# Mutations in a minibinder against cyclic pyranopterin monophosphate synthase

Target, from *Bordetella pertussis*: MSTTPTLSHLDESGQIRMVDVGHKTDTDRVAIARGSVRMNATAYGLLTQPGQGKGEVLNTARVAAVLAAKRCAELIPLCHSLPLAFVGIDFELDEAAHSVHIRATCRTQYKTGVEMEAMTACSVAALTIYDMCKAADKGIVIEQIRLQYKAGGKSGEWRND

Starting minibinder, 92 residues: GEIDYEAIDEEVLEVLREDFENGEPFPSEEARERVLDILRRHYPDGAPDSVLERIRENLGDPDAFNVLLEAVESGDFDFASFFRVFFERENQ

Folding the sequences together gives this model.
């Protein structure tokens, strides 16, 4: 039994097409994406200062990420527009690595999954942190944006180990 | 003049509370315009239309607003701090 993966947005001839979901029923879908923003000690220190960085940077990044998740179909040409039931953004501050770790969670009840919405939310949160901290560190690196978890639909549950 | 951020927070919360008491689950268009008027009054050199429009866009999404409201209710953030980000970026 051989099941070779193919690109989901290509037909047998290699032509681009959107995935047809018109015959599917709505199901509960969840996806979690993760990523990190690594910076120097100066930028990290400013980010974590009460009253100057932590609340302003992180909450602005949350708002930006929510808006990005909802606009994912406008940014990623072959994604379906879908209603989001939940978008959540969590941060973990890592002093040893001078990093902000991001977790983006999206949920919907729809015909397709929400992994691209979660990935987009995570990416834009990271970009917002970069944008707000770049004056203190020209070398900020956004790294390891990846899908961590998804569930729902015909393929069931998947986790990144 | 020095901006009275506490007054901004108090006035904004009152507008939003009134809107919620009238059955709105998130800021109506009228409430958002009242918030912008508060900002126009408190910033002594005025508020550029481009800054105000960006703020209106951010307040106009229910899920983005709920994130902001939850952060404010936790006590670690306030509306004035969020709005200040947009004004400071204009001056960079």
């Amino acid at each position: 039994m051989s099941t070779t993966p193919t690109l989901s947005h290509l037909d047998e001839s290699g032509q681009i097409r959107m995935v047809d979901v018109g015959h599917k029923t709505d199901t509960d879908r969840v996806a979690i994406a993760r990523g990190s923003v690594r910076m120097n000690a100066t930028a990290y220190g400013l980010l974590t200062q009460p009253g100057q960085g932590k609340g302003e940077v992180l909450n602005t990044a949350r708002v930006a990420a929510v808006l990005a998740a909802k606009r994912c179909a406008e940014l990623i040409p072959l994604c379906h527009s879908l209603p989001l039931a939940f978008v959540g953004i969590d941060f973990e501050l890592d002093e040893a690595a001078h990093s902000v770790h991001i977790r983006a969670t999206c949920r919907t009840q729809y015909k397709t999954g929400v992994e691209m919405e979660a990935m987009t939310a995570c990416s834009v949160a990271a970009l917002t942190i970069y944008d707000m901290c770049k004056a203190a560190d020209k070398g900020i690196v956004i790294e390891q944006i990846r899908l961590q978890y998804k569930a729902g639909g015909k393929s069931g549950e998947w986790r990144n180990d | 003049g020095e901006i009275d951020y506490e007054a901004i927070d108090e006035e904004v919360l009152e507008v939003l509370r009134e809107d919620f008491e009238n059955g709105e689950p998130f800021p109506s268009e009228e409430a958002r315009e009242r918030v912008l008027d508060i900002l126009r009054r408190h910033y002594p050199d005025g508020a550029p239309d481009s800054v105000l429009e960006r703020i209106r866009e951010n307040l106009g999404d229910p899920d983005a607003f709920n994130v902001l409201l939850e952060a404010v209710e936790s006590g670690d953030f306030d509306f004035a701090s969020f709005f200040r980000v947009f004004f400071e970026r204009e001056n960079q």

The site lay on a helical surface of the synthase. It combined nonpolar residues (Val63, Val66, Leu67, Met132) with basic ones (Arg62, Lys70, Arg71, Lys134), acidic ones (Glu56, Asp131) and the small or polar Gly55, Asn59 and Thr60.

All structures and binding effects described here were computed, and none was measured. Each mutant was built on and compared with the working design, the best sequence up to that point, and mutations were carried forward only where stated.

## 1. D76E

D76E left predicted binding essentially unchanged. In a binder loop, Asp76 had only grazed target Gly55. The longer glutamate rested against Gly55 and hydrogen-bonded to target Asn59, but these contacts brought no evident benefit.

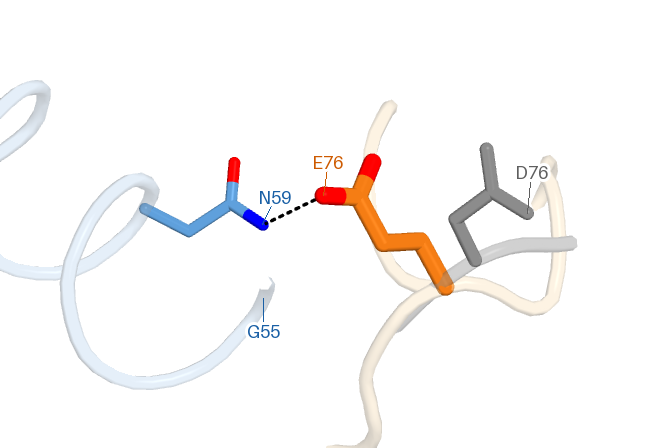
D76E beside target Gly55 and Asn59, with the old side chain gray, the new one orange and target residues blue. The close-ups each come from a single predicted structure, whose polar contacts are dashed; the discussion ignores those that don't recur across predictions.

## 2. N58I

The N58I mutant was predicted to bind much more tightly and became the working design. Asn58, in binder helix 3, had made only marginal contact with target Val63 and Leu67, whereas isoleucine packed against Val63. A nonpolar side chain probably suited this patch better than an amide, which is costly to withdraw from water.

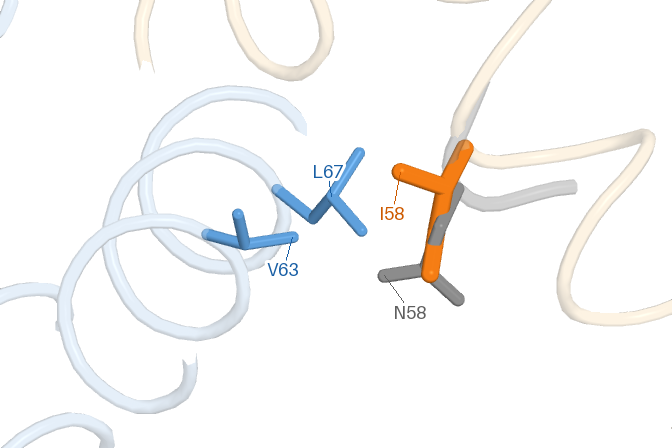
N58I with target Val63 and Leu67.

## 3. V67W and F82T

Together, V67W and F82T sharply reduced predicted binding. Val67 in binder helix 4 had rested on target Arg62 and Val63, while Phe82 in helix 5 had brushed target Thr60 and Val63. The mutant could not be placed reliably on the target. Tryptophan may have been too bulky, but its effect could not be separated from the loss of Phe82.

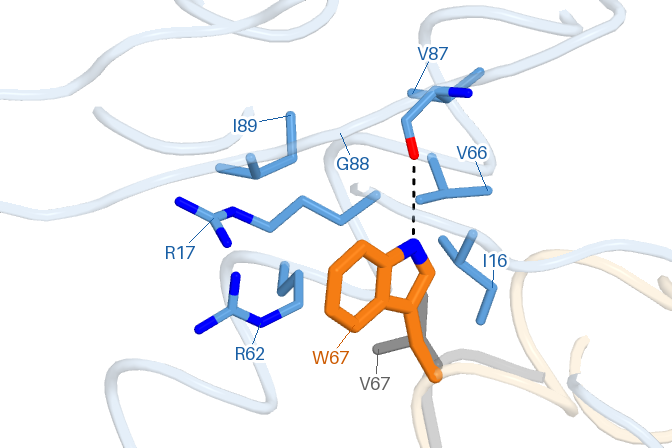
V67W, with the old binder overlaid on the new pose, near target residues including Arg62 and Val66.

## 4. F82M and R89N

Computed binding went down with F82M and R89N, both in binder helix 5. Neither new side chain held a stable target contact, so the Arg89 salt bridge to target Asp131 and the light contacts of Phe82 disappeared. Either loss could have outweighed the removal of a positive charge near target Lys134 and new packing of binder Ser81 against target Glu56.

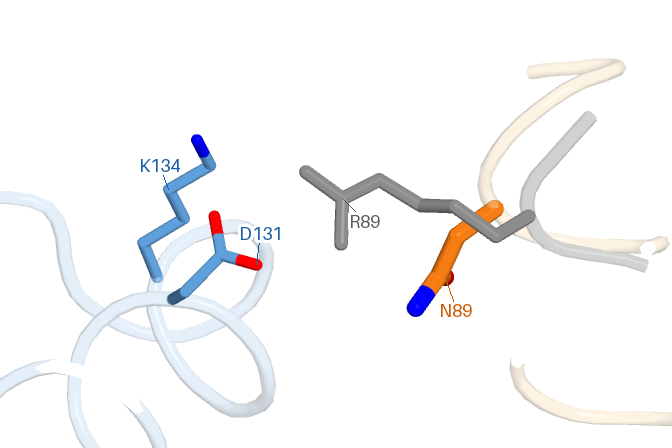
R89N with target Asp131 and Lys134.

## 5. D61Q

D61Q was predicted to weaken binding greatly. The binder's loop residue Asp61 had lain against target Leu67 and Lys70, forming a salt bridge with the lysine. Glutamine retained the Leu67 contact and hydrogen-bonded to target Arg71, but binder Glu57 lost its bridge to that arginine, and Ile58 no longer packed on target Val63. A neutral amide appeared to be a poor substitute for the charge beside Lys70.

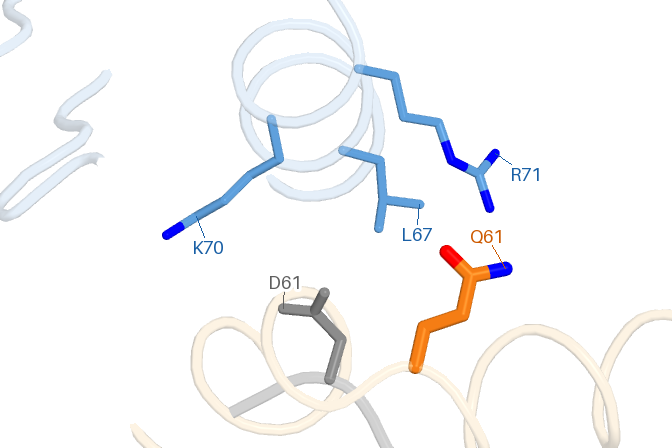
D61Q with target Leu67, Lys70 and Arg71.

## 6. V85R and R89N

The mutant carrying V85R and R89N was predicted to bind more weakly. In binder helix 5, Arg85 preserved valine's contacts with target Glu56 and Met132, adding a salt bridge to Glu56 and a hydrogen bond to target Thr60. However, binder Arg84 lost its own bridge to Glu56, and Asn89 did not engage target Asp131. The new ion pair may merely have replaced an old one, although neither mutation was tested alone.

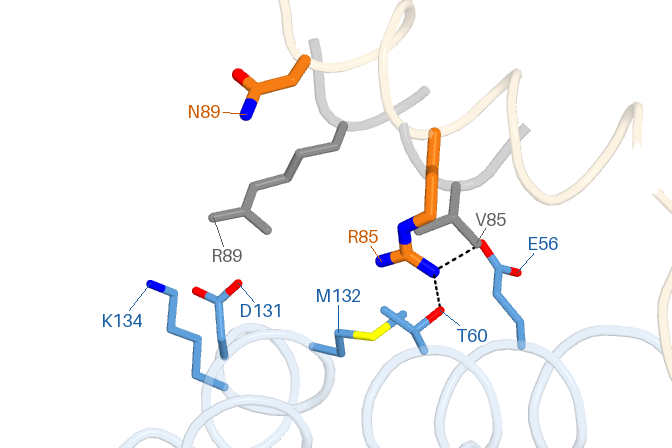
V85R and R89N with target Glu56, Thr60, Asp131, Met132 and Lys134.

## 7. D63N

With D63N, computed binding fell steeply. Asp63 in binder helix 4 had formed a salt bridge with target Lys70, whereas asparagine only skimmed target Val66 and Lys70. Because the two side chains are nearly the same size, the missing charge was the likely cause, as at binder position 61.

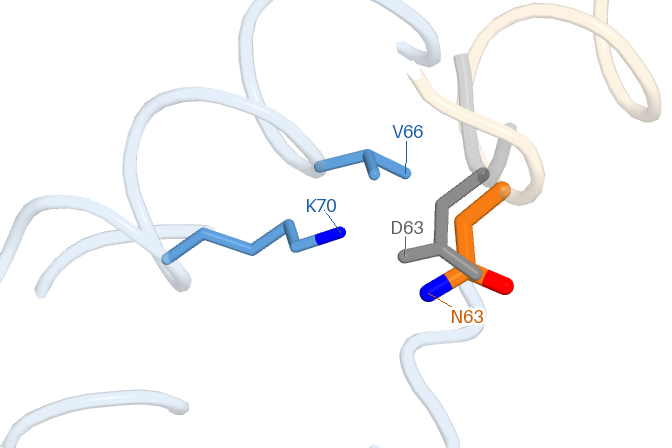
D63N with target Val66 and Lys70.

## 8. E57D

E57D made no appreciable difference to predicted binding. Glu57 in binder helix 3 had paired with target Arg71, and the shorter aspartate made no lasting target contact. This salt bridge therefore seemed to contribute little, in contrast to those involving target Lys70.

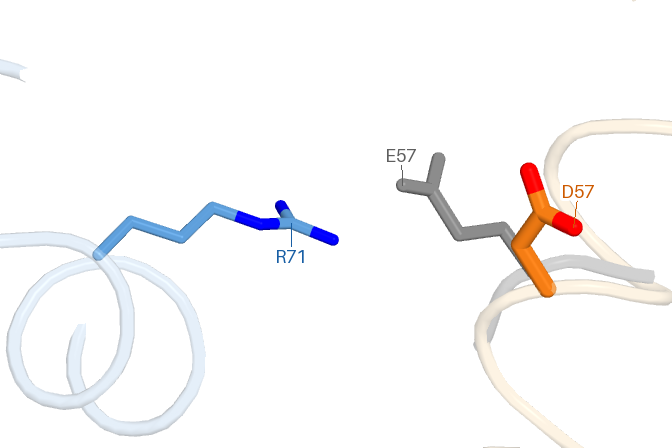
E57D with target Arg71.

## 9. F82E

F82E was predicted to weaken binding. Binder Phe82 had lightly touched target Thr60 and Val63, while glutamate packed against Thr60 and hydrogen-bonded to it. That bond may not have repaid the cost of placing a charge near nonpolar surface, or the ring may have supported the binder's own fold.

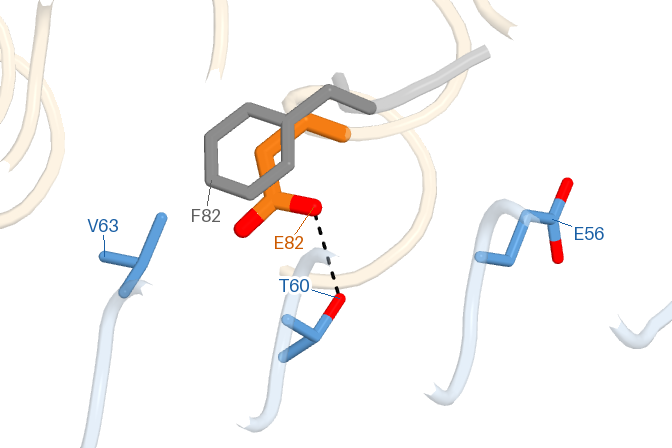
F82E with target Glu56, Thr60 and Val63.

## 10. V67I

Predicted binding was about the same with V67I. Isoleucine kept the contacts of binder Val67 with target Arg62 and Val63 and also reached target Val66, while binder Ala64 lost its packing on target Leu67. The extra carbon was apparently accommodated without net gain.

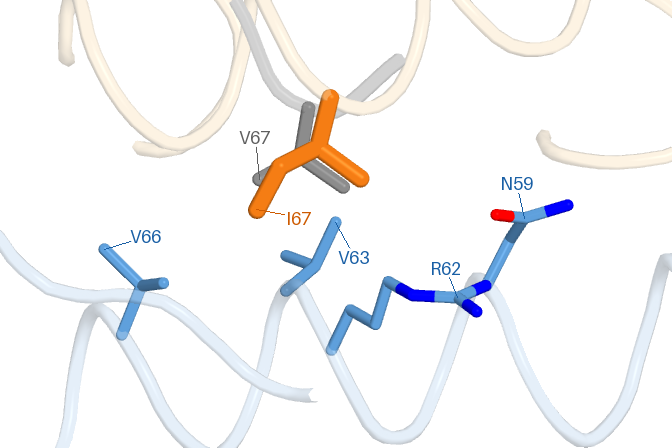
V67I with target Asn59, Arg62, Val63 and Val66.

## 11. I58V

After I58V, computed binding stayed roughly level. Valine sat against target Val63 just as binder Ile58 had, suggesting that either branched nonpolar residue could cover this spot. The working design retained isoleucine.

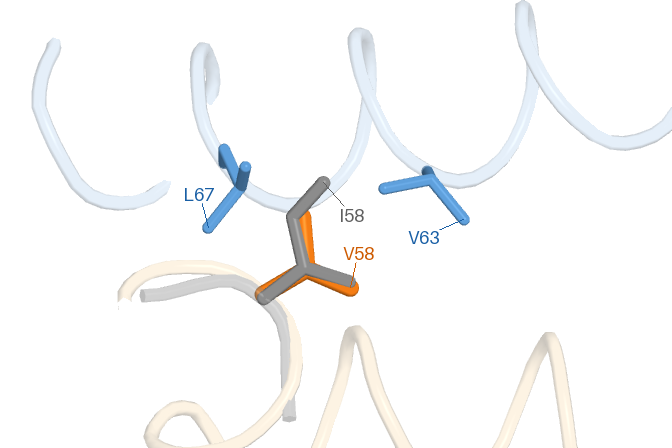
I58V with target Val63 and Leu67.

## 12. D76E and F77V

D76E combined with F77V improved predicted binding, and both mutations entered the working design. In this binder loop, Glu76 maintained the hydrogen bond that Asp76 had by then formed with target Asn59 and added a salt bridge to target Arg62. Val77 still lay against target Gly55 and Glu56 but gave up phenylalanine's contact with Asn59. Binder Ser81 also gained a hydrogen bond to target Glu56, and Phe82 settled against target Thr60.

Since D76E alone had been neutral in the starting design, the smaller neighbor may have helped glutamate reach Arg62. F77V was not tested separately.

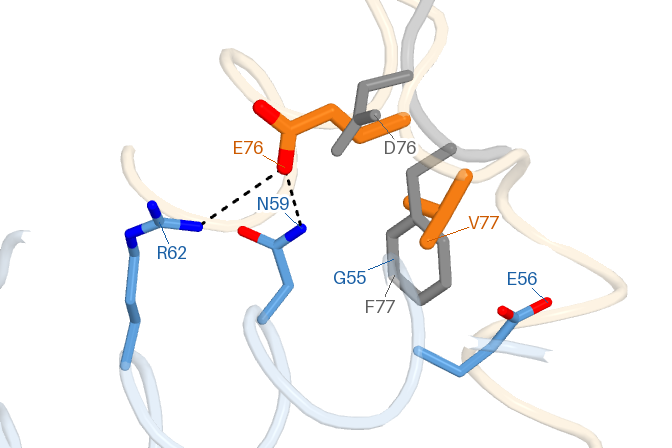
D76E and F77V with target Gly55, Glu56, Asn59 and Arg62.

## 13. V77W

The V77W mutant was predicted to bind far more weakly. Tryptophan covered target Gly55 and Glu56, as valine had, and extended onto target Asn59. Binder Ala71 and Glu76 lost their contacts with Asn59, and Glu76 also lost its bridge to target Arg62. The large ring probably crowded out its neighbors.

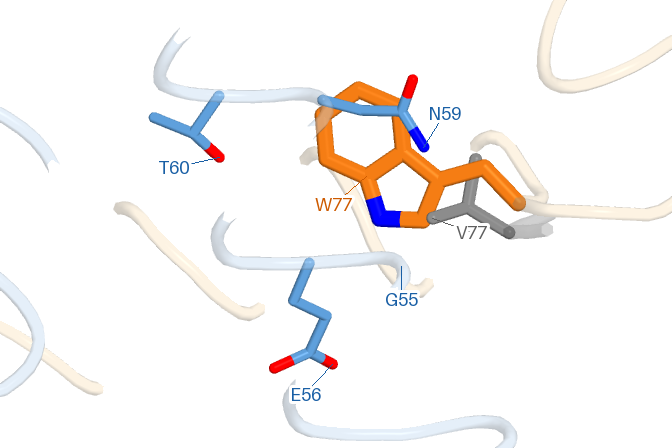
V77W with target Gly55, Glu56, Asn59 and Thr60.

## 14. I58L and V77E

Pairing I58L with V77E greatly reduced predicted binding. Binder Leu58 still contacted target Val63. Glu77 exchanged valine's packing for a hydrogen bond to the backbone of target Glu56, while binder Glu76 lost its bridge to target Arg62 and Ser81 its hydrogen bond to Glu56. An acid placed beside Glu56 was a plausible cause, but a contribution from leucine could not be excluded.

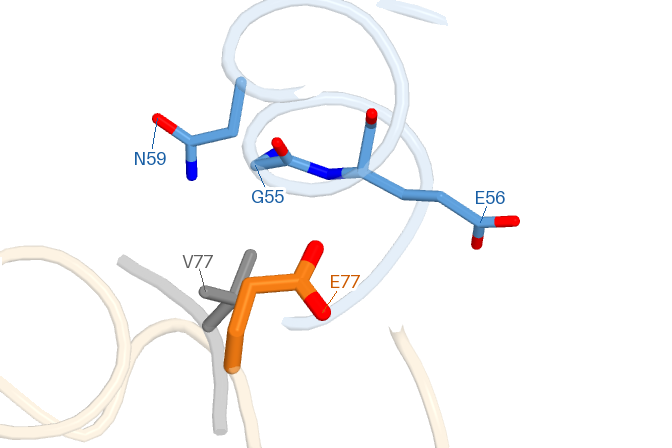
V77E with target Gly55, Glu56 and Asn59.

## 15. V77Y

V77Y lowered computed binding. Like tryptophan, tyrosine reached beyond valine's contacts to target Asn59, which lost its interactions with binder Ala71 and Glu76. The bridge from binder Glu57 to target Arg71 also disappeared. This again suggested that an aromatic ring here competed with its neighbors for Asn59.

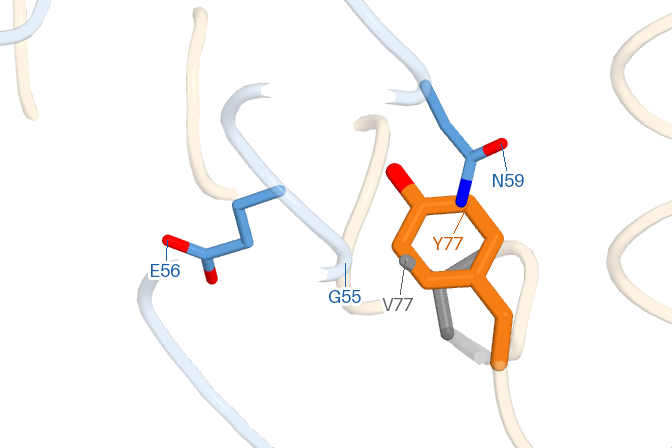
V77Y with target Gly55, Glu56 and Asn59.

## 16. D78N

D78N was predicted to strengthen binding and was carried forward. Neither aspartate nor asparagine at this binder loop position touched the target consistently, although binder Phe82 traded contact with target Val63 for Asn59. The contacts did not explain the gain, which may have reflected a change in the loop's charge or shape.

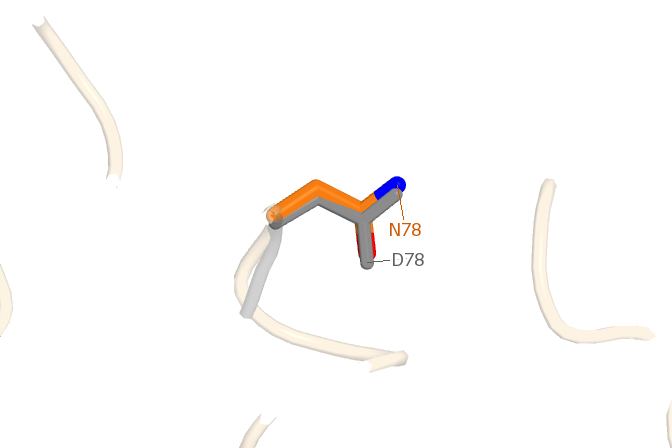
D78N, with no target residue near enough to be drawn.

## 17. A64W

A64W caused a large drop in predicted binding. Ala64 in binder helix 4 had nestled against target Leu67, and the mutant yielded no trustworthy bound arrangement. A space suited to a methyl group probably could not accept an indole ring.

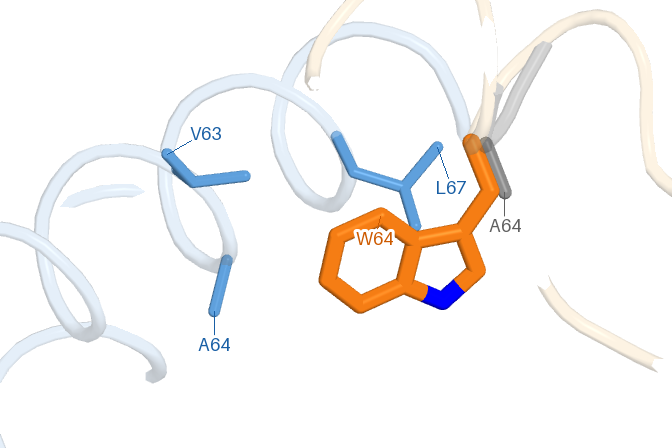
A64W, with the old binder overlaid on the new pose, near target Val63, Ala64 and Leu67.

## Final design

The best design combined N58I, D76E, F77V and D78N. It was predicted to bind much more tightly than the starting design, with a confidently modelled interface.

Final sequence: GEIDYEAIDEEVLEVLREDFENGEPFPSEEARERVLDILRRHYPDGAPDSVLERIREILGDPDAFNVLLEAVESGEVNFASFFRVFFERENQ

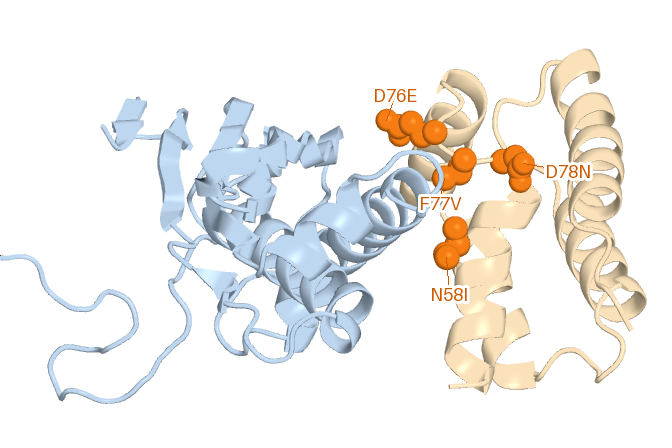
The final complex, with the target pale blue, the binder pale orange and side chains that differ from the start as orange spheres.

## What the target wants from a binder

The predictions favored negative charges at binder positions 61 and 63, facing target Lys70, where either amide replacement was very costly. Across target Val63 and Leu67, they favored compact nonpolar side chains: isoleucine or valine at binder positions 58 and 67, and alanine at 64.

In the binder loop, the preferred combination was Glu76 reaching target Asn59 and Arg62, a small Val77 over target Gly55 and Glu56, and a neutral Asn78. Helix 5 fared best with Phe82, Val85 against target Met132 and Arg89 paired with target Asp131, although the last two were changed only in double mutants.

The predictions argued against tryptophan at binder position 64 and possibly 67, large aromatics at 77, and an acid at 82 and possibly 77. New contacts were no guarantee of tighter predicted binding, especially when neighboring residues lost theirs.